Client: The site on the Bkd operon transcriptional regulator from Pseudomonadota mixes greasy side chains with charged groups and the polar backbone of a strand. How does a 78-residue minibinder satisfy all of these at once?

The target sequence is: MIDLDQLDLKILAELQRDASLTNVELAARVNLSPSPCLARVRLLEQAGLISKRVTLLDARKLGLNVNVFIQISLEKQSRAALESFERAVLALPQVMECYLMSGDADYLIRVVVPEVQALEHFIVDKLTRLAGVASIRSSFALKQVKYQTELPLPGPSPKSRSRRG

The starting binder is: SKQERSDRAFILFARIYLYLEKRYGFDPDDARGFNPDGYTEASVRFLRIARELVNSDPDALEEIKELIDELEEILKSQ

Folding the sequences together gives this model.
């Protein structure tokens, strides 16, 4: 919907790599003076392209060493059953991601816990006791080959290529 | 039940794998394809290598040897 020029895309790229940049530092990297750089950032925020700023933590250094993907099948796939399950999952802080999936299972979730006993308690005491859960299949994440938060940015809009910074 | 046995096998695998990784630097490729629902080529490979590592280590926890045996028993019963 919003037209993005090359400077907008460069700003987004820089902020995705390091959101702690000051406006002066960001402006220097994209070859703008600070005032027009700030104006562009404000417009990108207003447009919702910059949704939030967070700090990424190293889970392994924090002792969160167990990373598991769980496929979940519900007894029924009615709208009410789906909504009930989704509400319950939203309340579980151990669940990092939850996707309604095409295919054989209904949901795929990713769970992070400190150690295996915590994983066992989560599965036995919380997950399988949720109403409507028929079965689960868990897979231990042996190796995190890639985890990237930077989105592959599109090319600039043809209209916006004439815009100046 | 079948679900309970698969869950137990999965938990045992995770306990064993994490111990091996921490202590020996276990190669994740040697655990590739592990399936808690059955006794497969991937299961045989993982269990064999796990036993080789643990049996060659005089300081290995005896509990891990017991978990390896229990895991194999569950997988063969599936």
């Amino acid at each position: 919907m919003i037209d993005l020029d090359q400077l907008d895309l460069k700003i987004l790229a820089e902020l995705q790599r390091d959101a702690s940049l000051t406006n002066v530092e960001l402006a220097a990297r994209v070859n703008l003076s600070p005032s027009p750089c700030l104006a562009r950032v404000r417009l990108l925020e207003q447009a919702g392209l910059i949704s939030k700023r967070v700090t990424l933590l190293d889970a392994r250094k924090l002792g969160l060493n167990v990373n598991v993907f769980i496929q979940i099948s519900l007894e029924k796939q009615s709208r009410a059953a789906l909504e009930s399950f989704e509400r319950a999952v939203l309340a579980l802080p151990q669940v990092m991601e939850c996707y309604l999936m095409s295919g054989d299972a209904d949901y795929l979730i990713r769970v992070v816990v400190p150690e295996v006993q915590a994983l066992e308690h989560f599965i036995v005491d919380k997950l399988t006791r949720l109403a409507g859960v028929a079965s689960i299949r868990s897979s231990f994440a042996l190796k995190q080959v890639k985890y990237q938060t930077e989105l592959p940015l599109p090319g600039p809009s043809p209209k916006s290529r004439s815009r100046r910074g | 039940s079948k679900q309970e046995r698969s869950d137990r096998a999965f938990i045992l695998f995770a306990r064993i794998y994490l111990y091996l990784e921490k202590r020996y630097g276990f190669d994740p490729d040697d655990a590739r394809g592990f399936n808690p629902d059955g006794y497969t080529e991937a299961s045989v490979r993982f269990l064999r290598i796990a036993r080789e590592l643990v049996n060659s280590d005089p300081d290995a926890l005896e509990e891990i040897k017991e978990l390896i045996d229990e895991l194999e028993e569950i997988l063969k019963s599936q």

Consultant: Mostly through its first helix, with some contacts from a loop. Every structure and binding effect we discuss is computed, not measured. Each candidate is compared with the parent sequence, the best design up to that point.

Client: Binder Asn35, in the loop, hydrogen-bonds to target Arg137. How would you describe the impact of Asn35Asp on binding?

Consultant: Positive, by prediction, so it enters the parent sequence. The hydrogen bond becomes a salt bridge. A carboxylate probably suits the positively charged arginine better than a neutral amide of similar size.

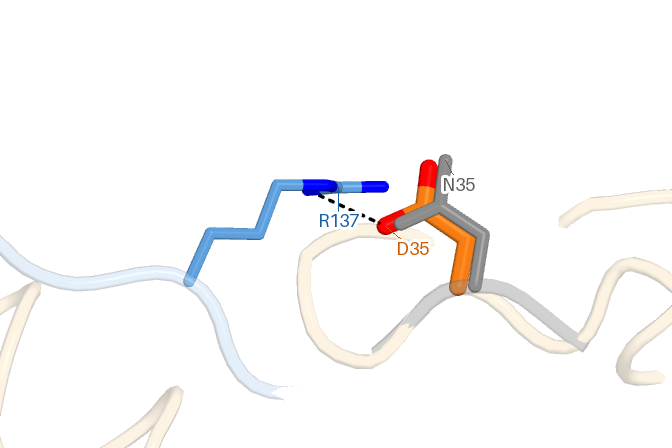
Asn35Asp beside target Arg137, with the old side chain gray, the new one orange and the target residue blue. These views use one predicted model apiece and draw its polar contacts as dashes; the text goes by what most predictions agree on, which may be fewer bonds.

Client: Binder Phe13, in the first helix, rests against target Phe140 and Leu142. Estimate whether Phe13Trp improves, impairs or maintains binding.

Consultant: It is predicted to improve binding and is carried forward. Tryptophan keeps both partners, and its broader ring may cover this hydrophobic patch more fully.

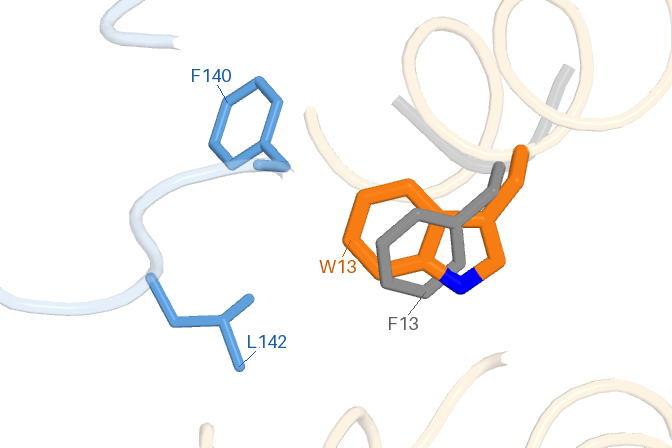
Phe13Trp with target Phe140 and Leu142.

Client: On the same helix, Arg15 touches target Val116. Does Arg15Asn make the association less stable?

Consultant: No, modelled stability is about the same, and the parent sequence stays. Asparagine also reaches the valine, suggesting that this contact needs neither arginine's length nor its charge.

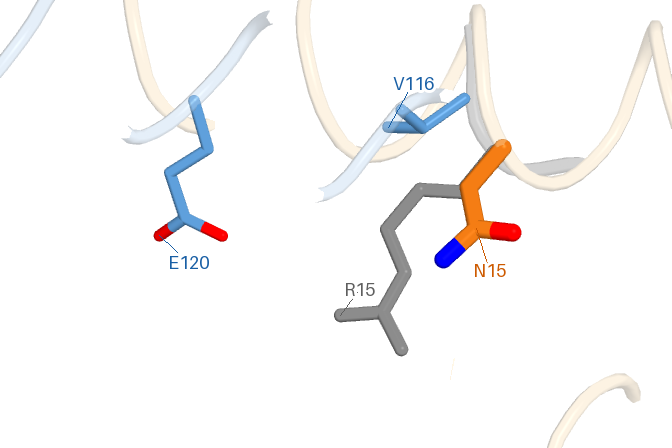
Arg15Asn with target Val116 and Glu120.

Client: Near the helix's start, binder Gln3 lies against target Ser135 and Ile136 and hydrogen-bonds to the latter's backbone. Tell me whether Gln3Ile gains or loses affinity.

Consultant: It loses predicted affinity, so glutamine stays. Isoleucine leaves that strand for target Val124. A hydrocarbon side chain cannot make the hydrogen bond, which probably helps position the binder helix.

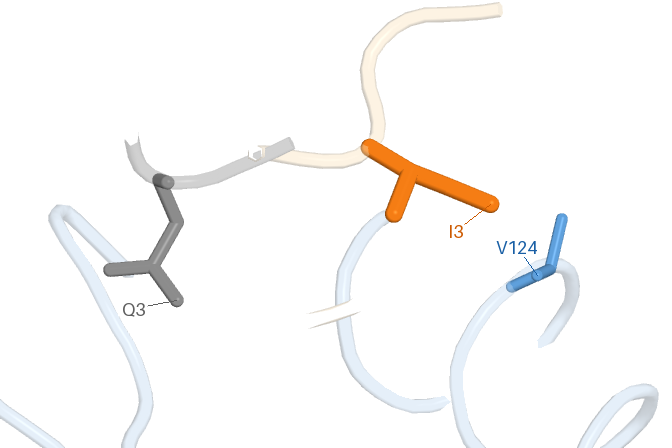
Gln3Ile with target Val124, the old binder superimposed on the new pose.

Client: One turn along, binder Asp7 contacts target Ile123 and Ile136. Is Asp7Gly an upgrade or a downgrade for binding?

Consultant: A large predicted downgrade, and it is dropped. Glycine makes no lasting target contact, and binder Gln3 loses its hold on target Ile136. The salt bridge from binder Arg8 to target Glu120 also disappears. Removing the side chain likely costs packing, and glycine's flexibility may loosen the helix.

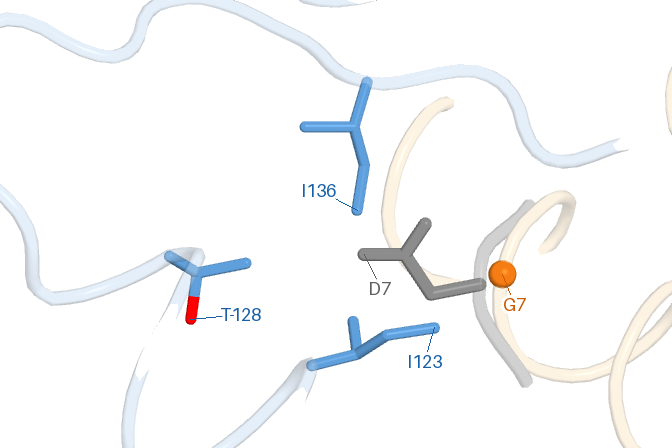
Asp7Gly with target Ile123, Thr128 and Ile136.

Client: Take the same aspartate, beside those two target isoleucines. What impact does Asp7Asn have?

Consultant: A positive one in the predictions, and it joins the parent sequence. Asparagine still touches target Ile123 and hydrogen-bonds to target Thr128. A neutral amide is plausibly easier to bury beside hydrophobic residues than a carboxylate, while remaining able to pair with a hydroxyl.

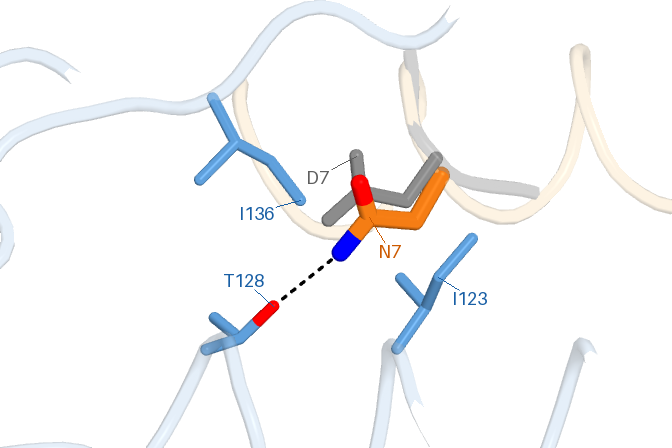
Asp7Asn with target Ile123, Thr128 and Ile136.

Client: Binder Ile11 sits in the first helix against target Leu119 and Glu120. Would you expect Ile11Tyr to improve, impair or maintain binding?

Consultant: It is expected to impair binding severely, so isoleucine remains. Tyrosine touches target Val116, Glu120 and Ile123, while binder Asn7 and Phe10 both lose contact with that Ile123. The bulky ring seems to take space at its neighbours' expense.

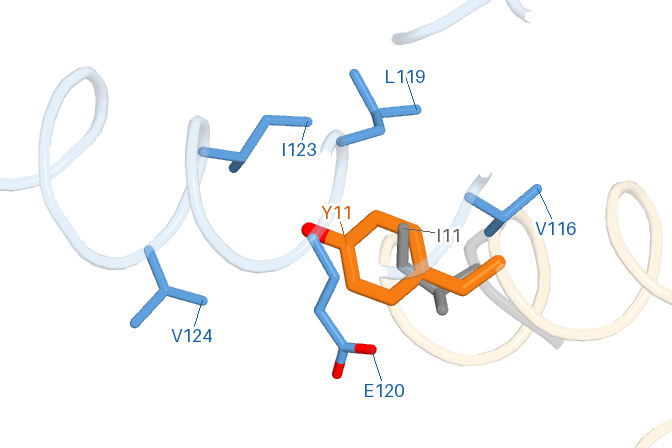
Ile11Tyr with target Val116, Leu119, Glu120, Ile123 and Val124.

Client: Next door, binder Phe10 nestles among target Val68, Ile123, Ser138, Ser139 and Phe140. Does Phe10Met destabilize the association?

Consultant: Yes, the computed association is less stable, and the candidate is set aside. Methionine retains only target Ser138 and Phe140. Although hydrophobic, its slim, flexible chain probably cannot fill the space between the target's helix and strands as the ring does.

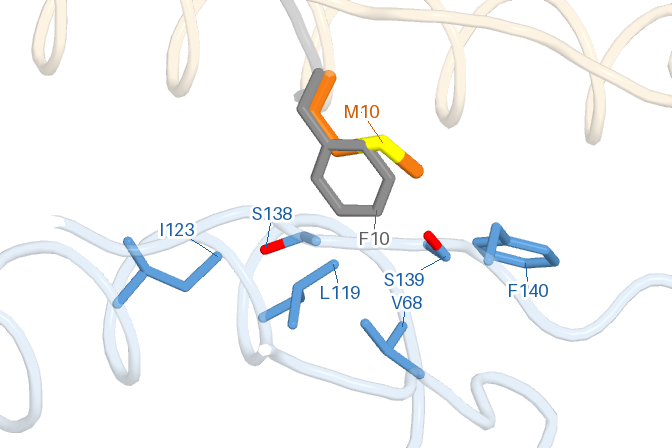
Phe10Met with target Val68, Leu119, Ile123, Ser138, Ser139 and Phe140.

Client: Binder Asn7 touches target Ile123 and hydrogen-bonds to target Thr128. Does Asn7Leu gain or lose affinity?

Consultant: It loses a great deal of predicted affinity, so asparagine is kept. Leucine still meets the isoleucine but cannot bond to the threonine, and binder Gln3 again lets go of target Ile136. Taken with aspartate and glycine, this suggests that the position prefers a compact polar side chain, ideally uncharged.

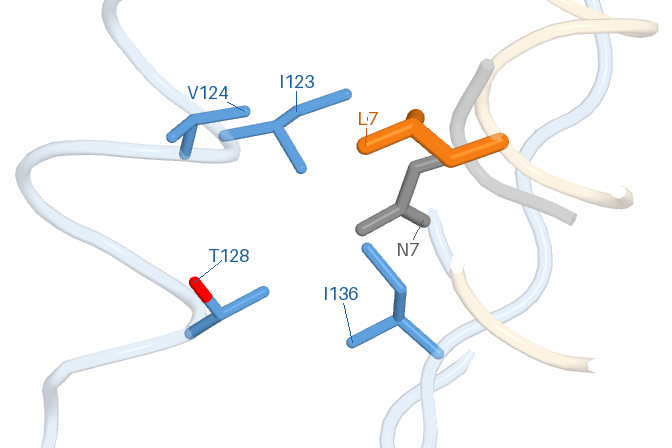
Asn7Leu with target Ile123, Val124, Thr128 and Ile136.

Client: Return to binder Phe10, between target Val68, Ile123 and the strand from Ser138 to Phe140. Is Phe10Tyr an upgrade or a downgrade?

Consultant: A steep downgrade in predicted binding, and it is not adopted. This candidate cannot be placed reliably on the target, so there are no contacts to explain the result. One possibility is that the pocket offers the added hydroxyl neither room nor a partner.

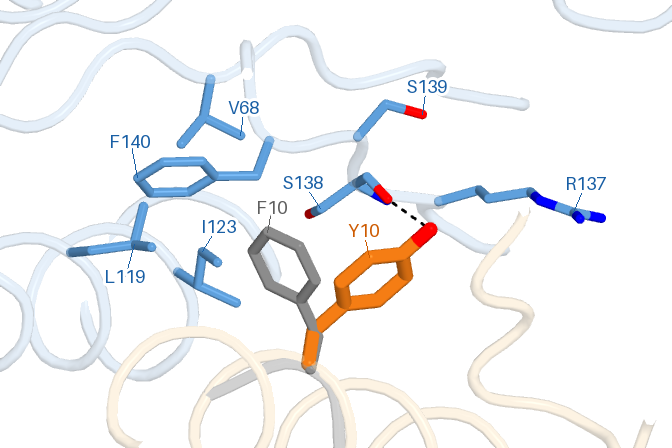
Phe10Tyr with target residues including Val68, Leu119, Ile123 and Phe140.

Client: A turn further on, binder Ala14 touches target Phe140. How would you describe the effect of Ala14Val?

Consultant: Favorable, as modelled, and valine becomes part of the parent sequence. It keeps target Phe140 and adds target Val116 and Leu119, although binder Ile11 gives up that leucine. The extra methyl groups likely fill hydrophobic space that alanine leaves open.

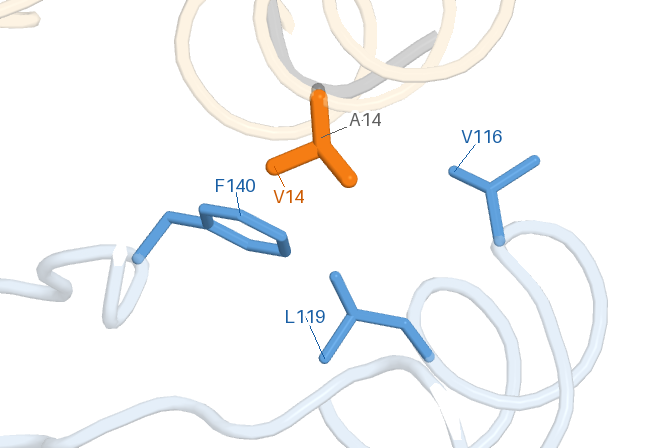
Ala14Val with target Val116, Leu119 and Phe140.

Client: With that valine in place, binder Phe10 still spans target Val68, Ile123 and Ser138 through Phe140. Does Phe10Ile improve, impair or maintain binding?

Consultant: The prediction is that it impairs binding, so phenylalanine stays. Isoleucine reaches only target Ser138, and binder Val14 loses target Leu119. As with methionine, hydrophobicity apparently does not make up for the ring's shape and reach.

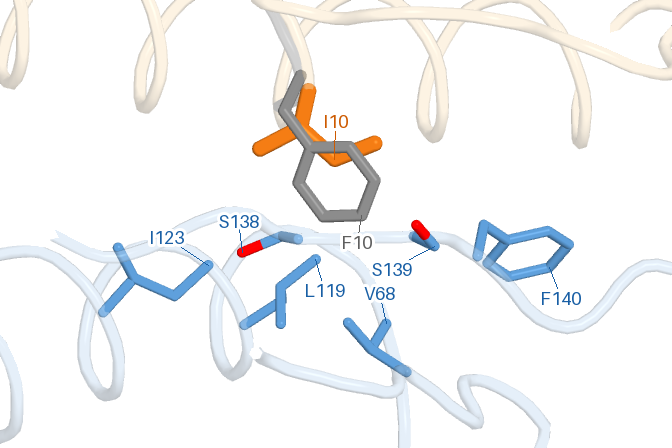
Phe10Ile with target Val68, Leu119, Ile123, Ser138, Ser139 and Phe140.

Client: Binder Leu67, in the third helix, has no persistent contact with the target. Does Leu67Met make the complex less stable?

Consultant: No, predicted stability is essentially unchanged, and leucine is retained. Methionine does not engage the target either, which fits a conservative substitution away from the interface.

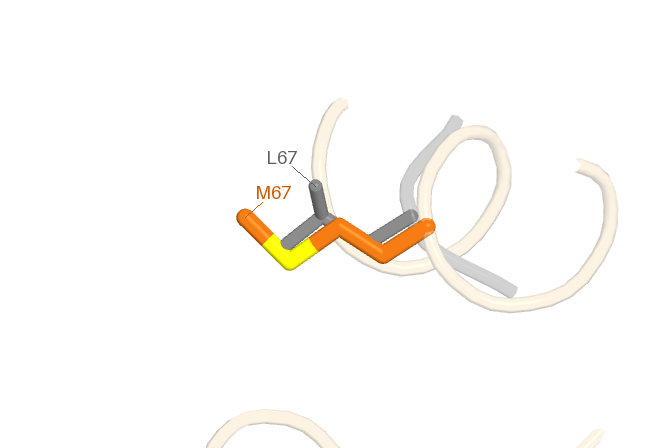
Leu67Met, with no target residue near enough to be drawn.

Client: Binder Gln3 still lies along target Ser135 and Ile136, with its hydrogen bond to the Ile136 backbone. Tell me whether Gln3Arg gains or loses affinity.

Consultant: Computed affinity falls sharply, and the substitution is discarded. Arginine hydrogen-bonds instead to the backbone of target Val133 and Ala134. Since isoleucine also falls short, what probably matters is glutamine's particular length and bonding geometry, which bonds elsewhere do not replace.

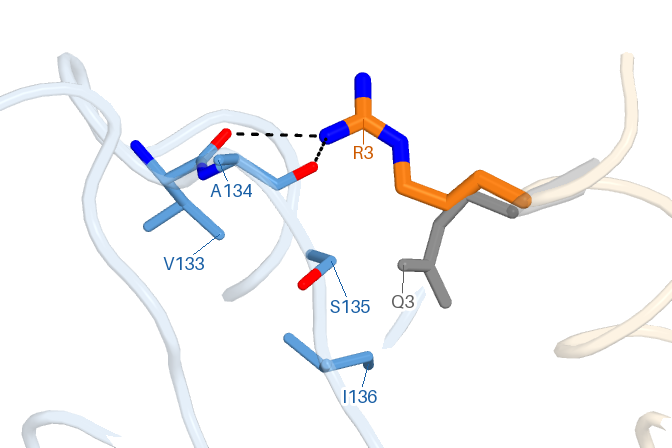
Gln3Arg with target Val133, Ala134, Ser135 and Ile136.

Client: In the binder's loop, Ala31 touches target Leu142. For binding, is Ala31Ile an upgrade or a downgrade?

Consultant: A predicted downgrade, so alanine stays. Despite being larger, isoleucine keeps no consistent target contact. Its branched side chain may not fit where the methyl group sits, shifting the loop.

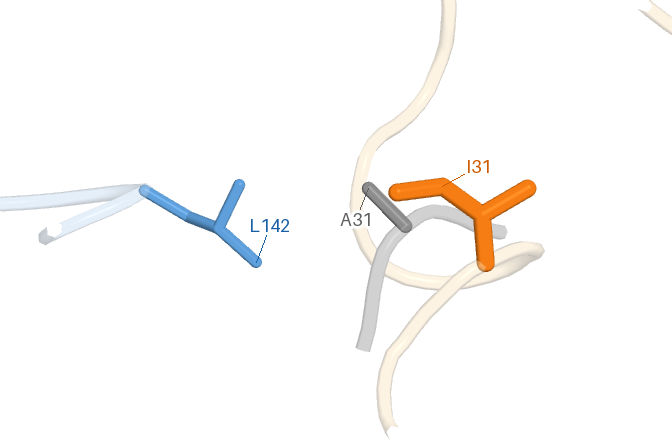
Ala31Ile with target Leu142.

Client: Back in the first helix, binder Arg15 leans on target Val116. What is the impact of Arg15Phe?

Consultant: Negligible, by prediction, and the parent sequence keeps arginine. Phenylalanine touches the same valine. Charged, polar and aromatic residues all fare similarly here, which suggests a permissive position.

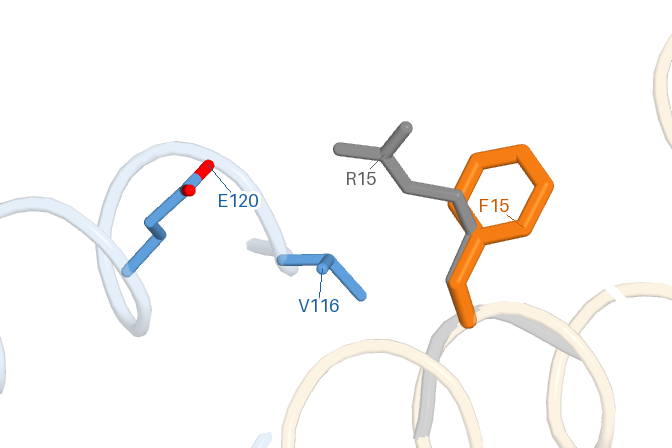
Arg15Phe with target Val116 and Glu120.

Client: Which design comes out best overall?

Consultant: Asp7Asn/Phe13Trp/Ala14Val/Asn35Asp, which is predicted to bind far better than the starting design and has a confidently modelled interface.

Its sequence is: SKQERSNRAFILWVRIYLYLEKRYGFDPDDARGFDPDGYTEASVRFLRIARELVNSDPDALEEIKELIDELEEILKSQ

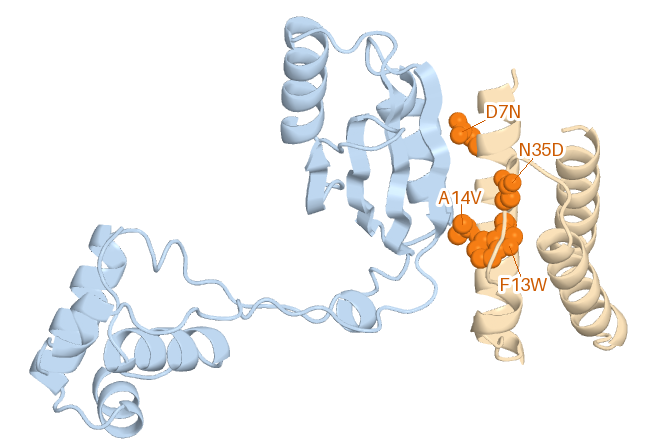
The final complex, with the target pale blue, the binder pale orange and the side chains that differ from the start as orange spheres.

Client: What does this target want from a binder, then?

Consultant: The predictions favor a helix with a closely fitted hydrophobic face. Binder Phe10 is its centre, lying between target Val68, Ile123 and Phe140. A broad aromatic at binder position 13 covers target Phe140, helped by binder Tyr17 and Leu18. A small branched residue at position 14 reaches target Val116 and Leu119.

Around that face, they favor well-matched polar groups. Binder Gln3 bonds to the target's Ile136 backbone, binder Asp35 and Asp37 pair with target Arg137, and binder Arg8 pairs with target Glu120. Asparagine is preferred at binder position 7, although its bond to target Thr128 is absent from the final model, so neutrality and size may matter more than that bond.

On the binder, they argue against methionine, isoleucine or tyrosine at position 10, glycine or leucine at 7, and isoleucine or arginine at 3. Added bulk is also disfavored as tyrosine at 11 or isoleucine at 31, while positions 15 and 67 appear to leave room for variation.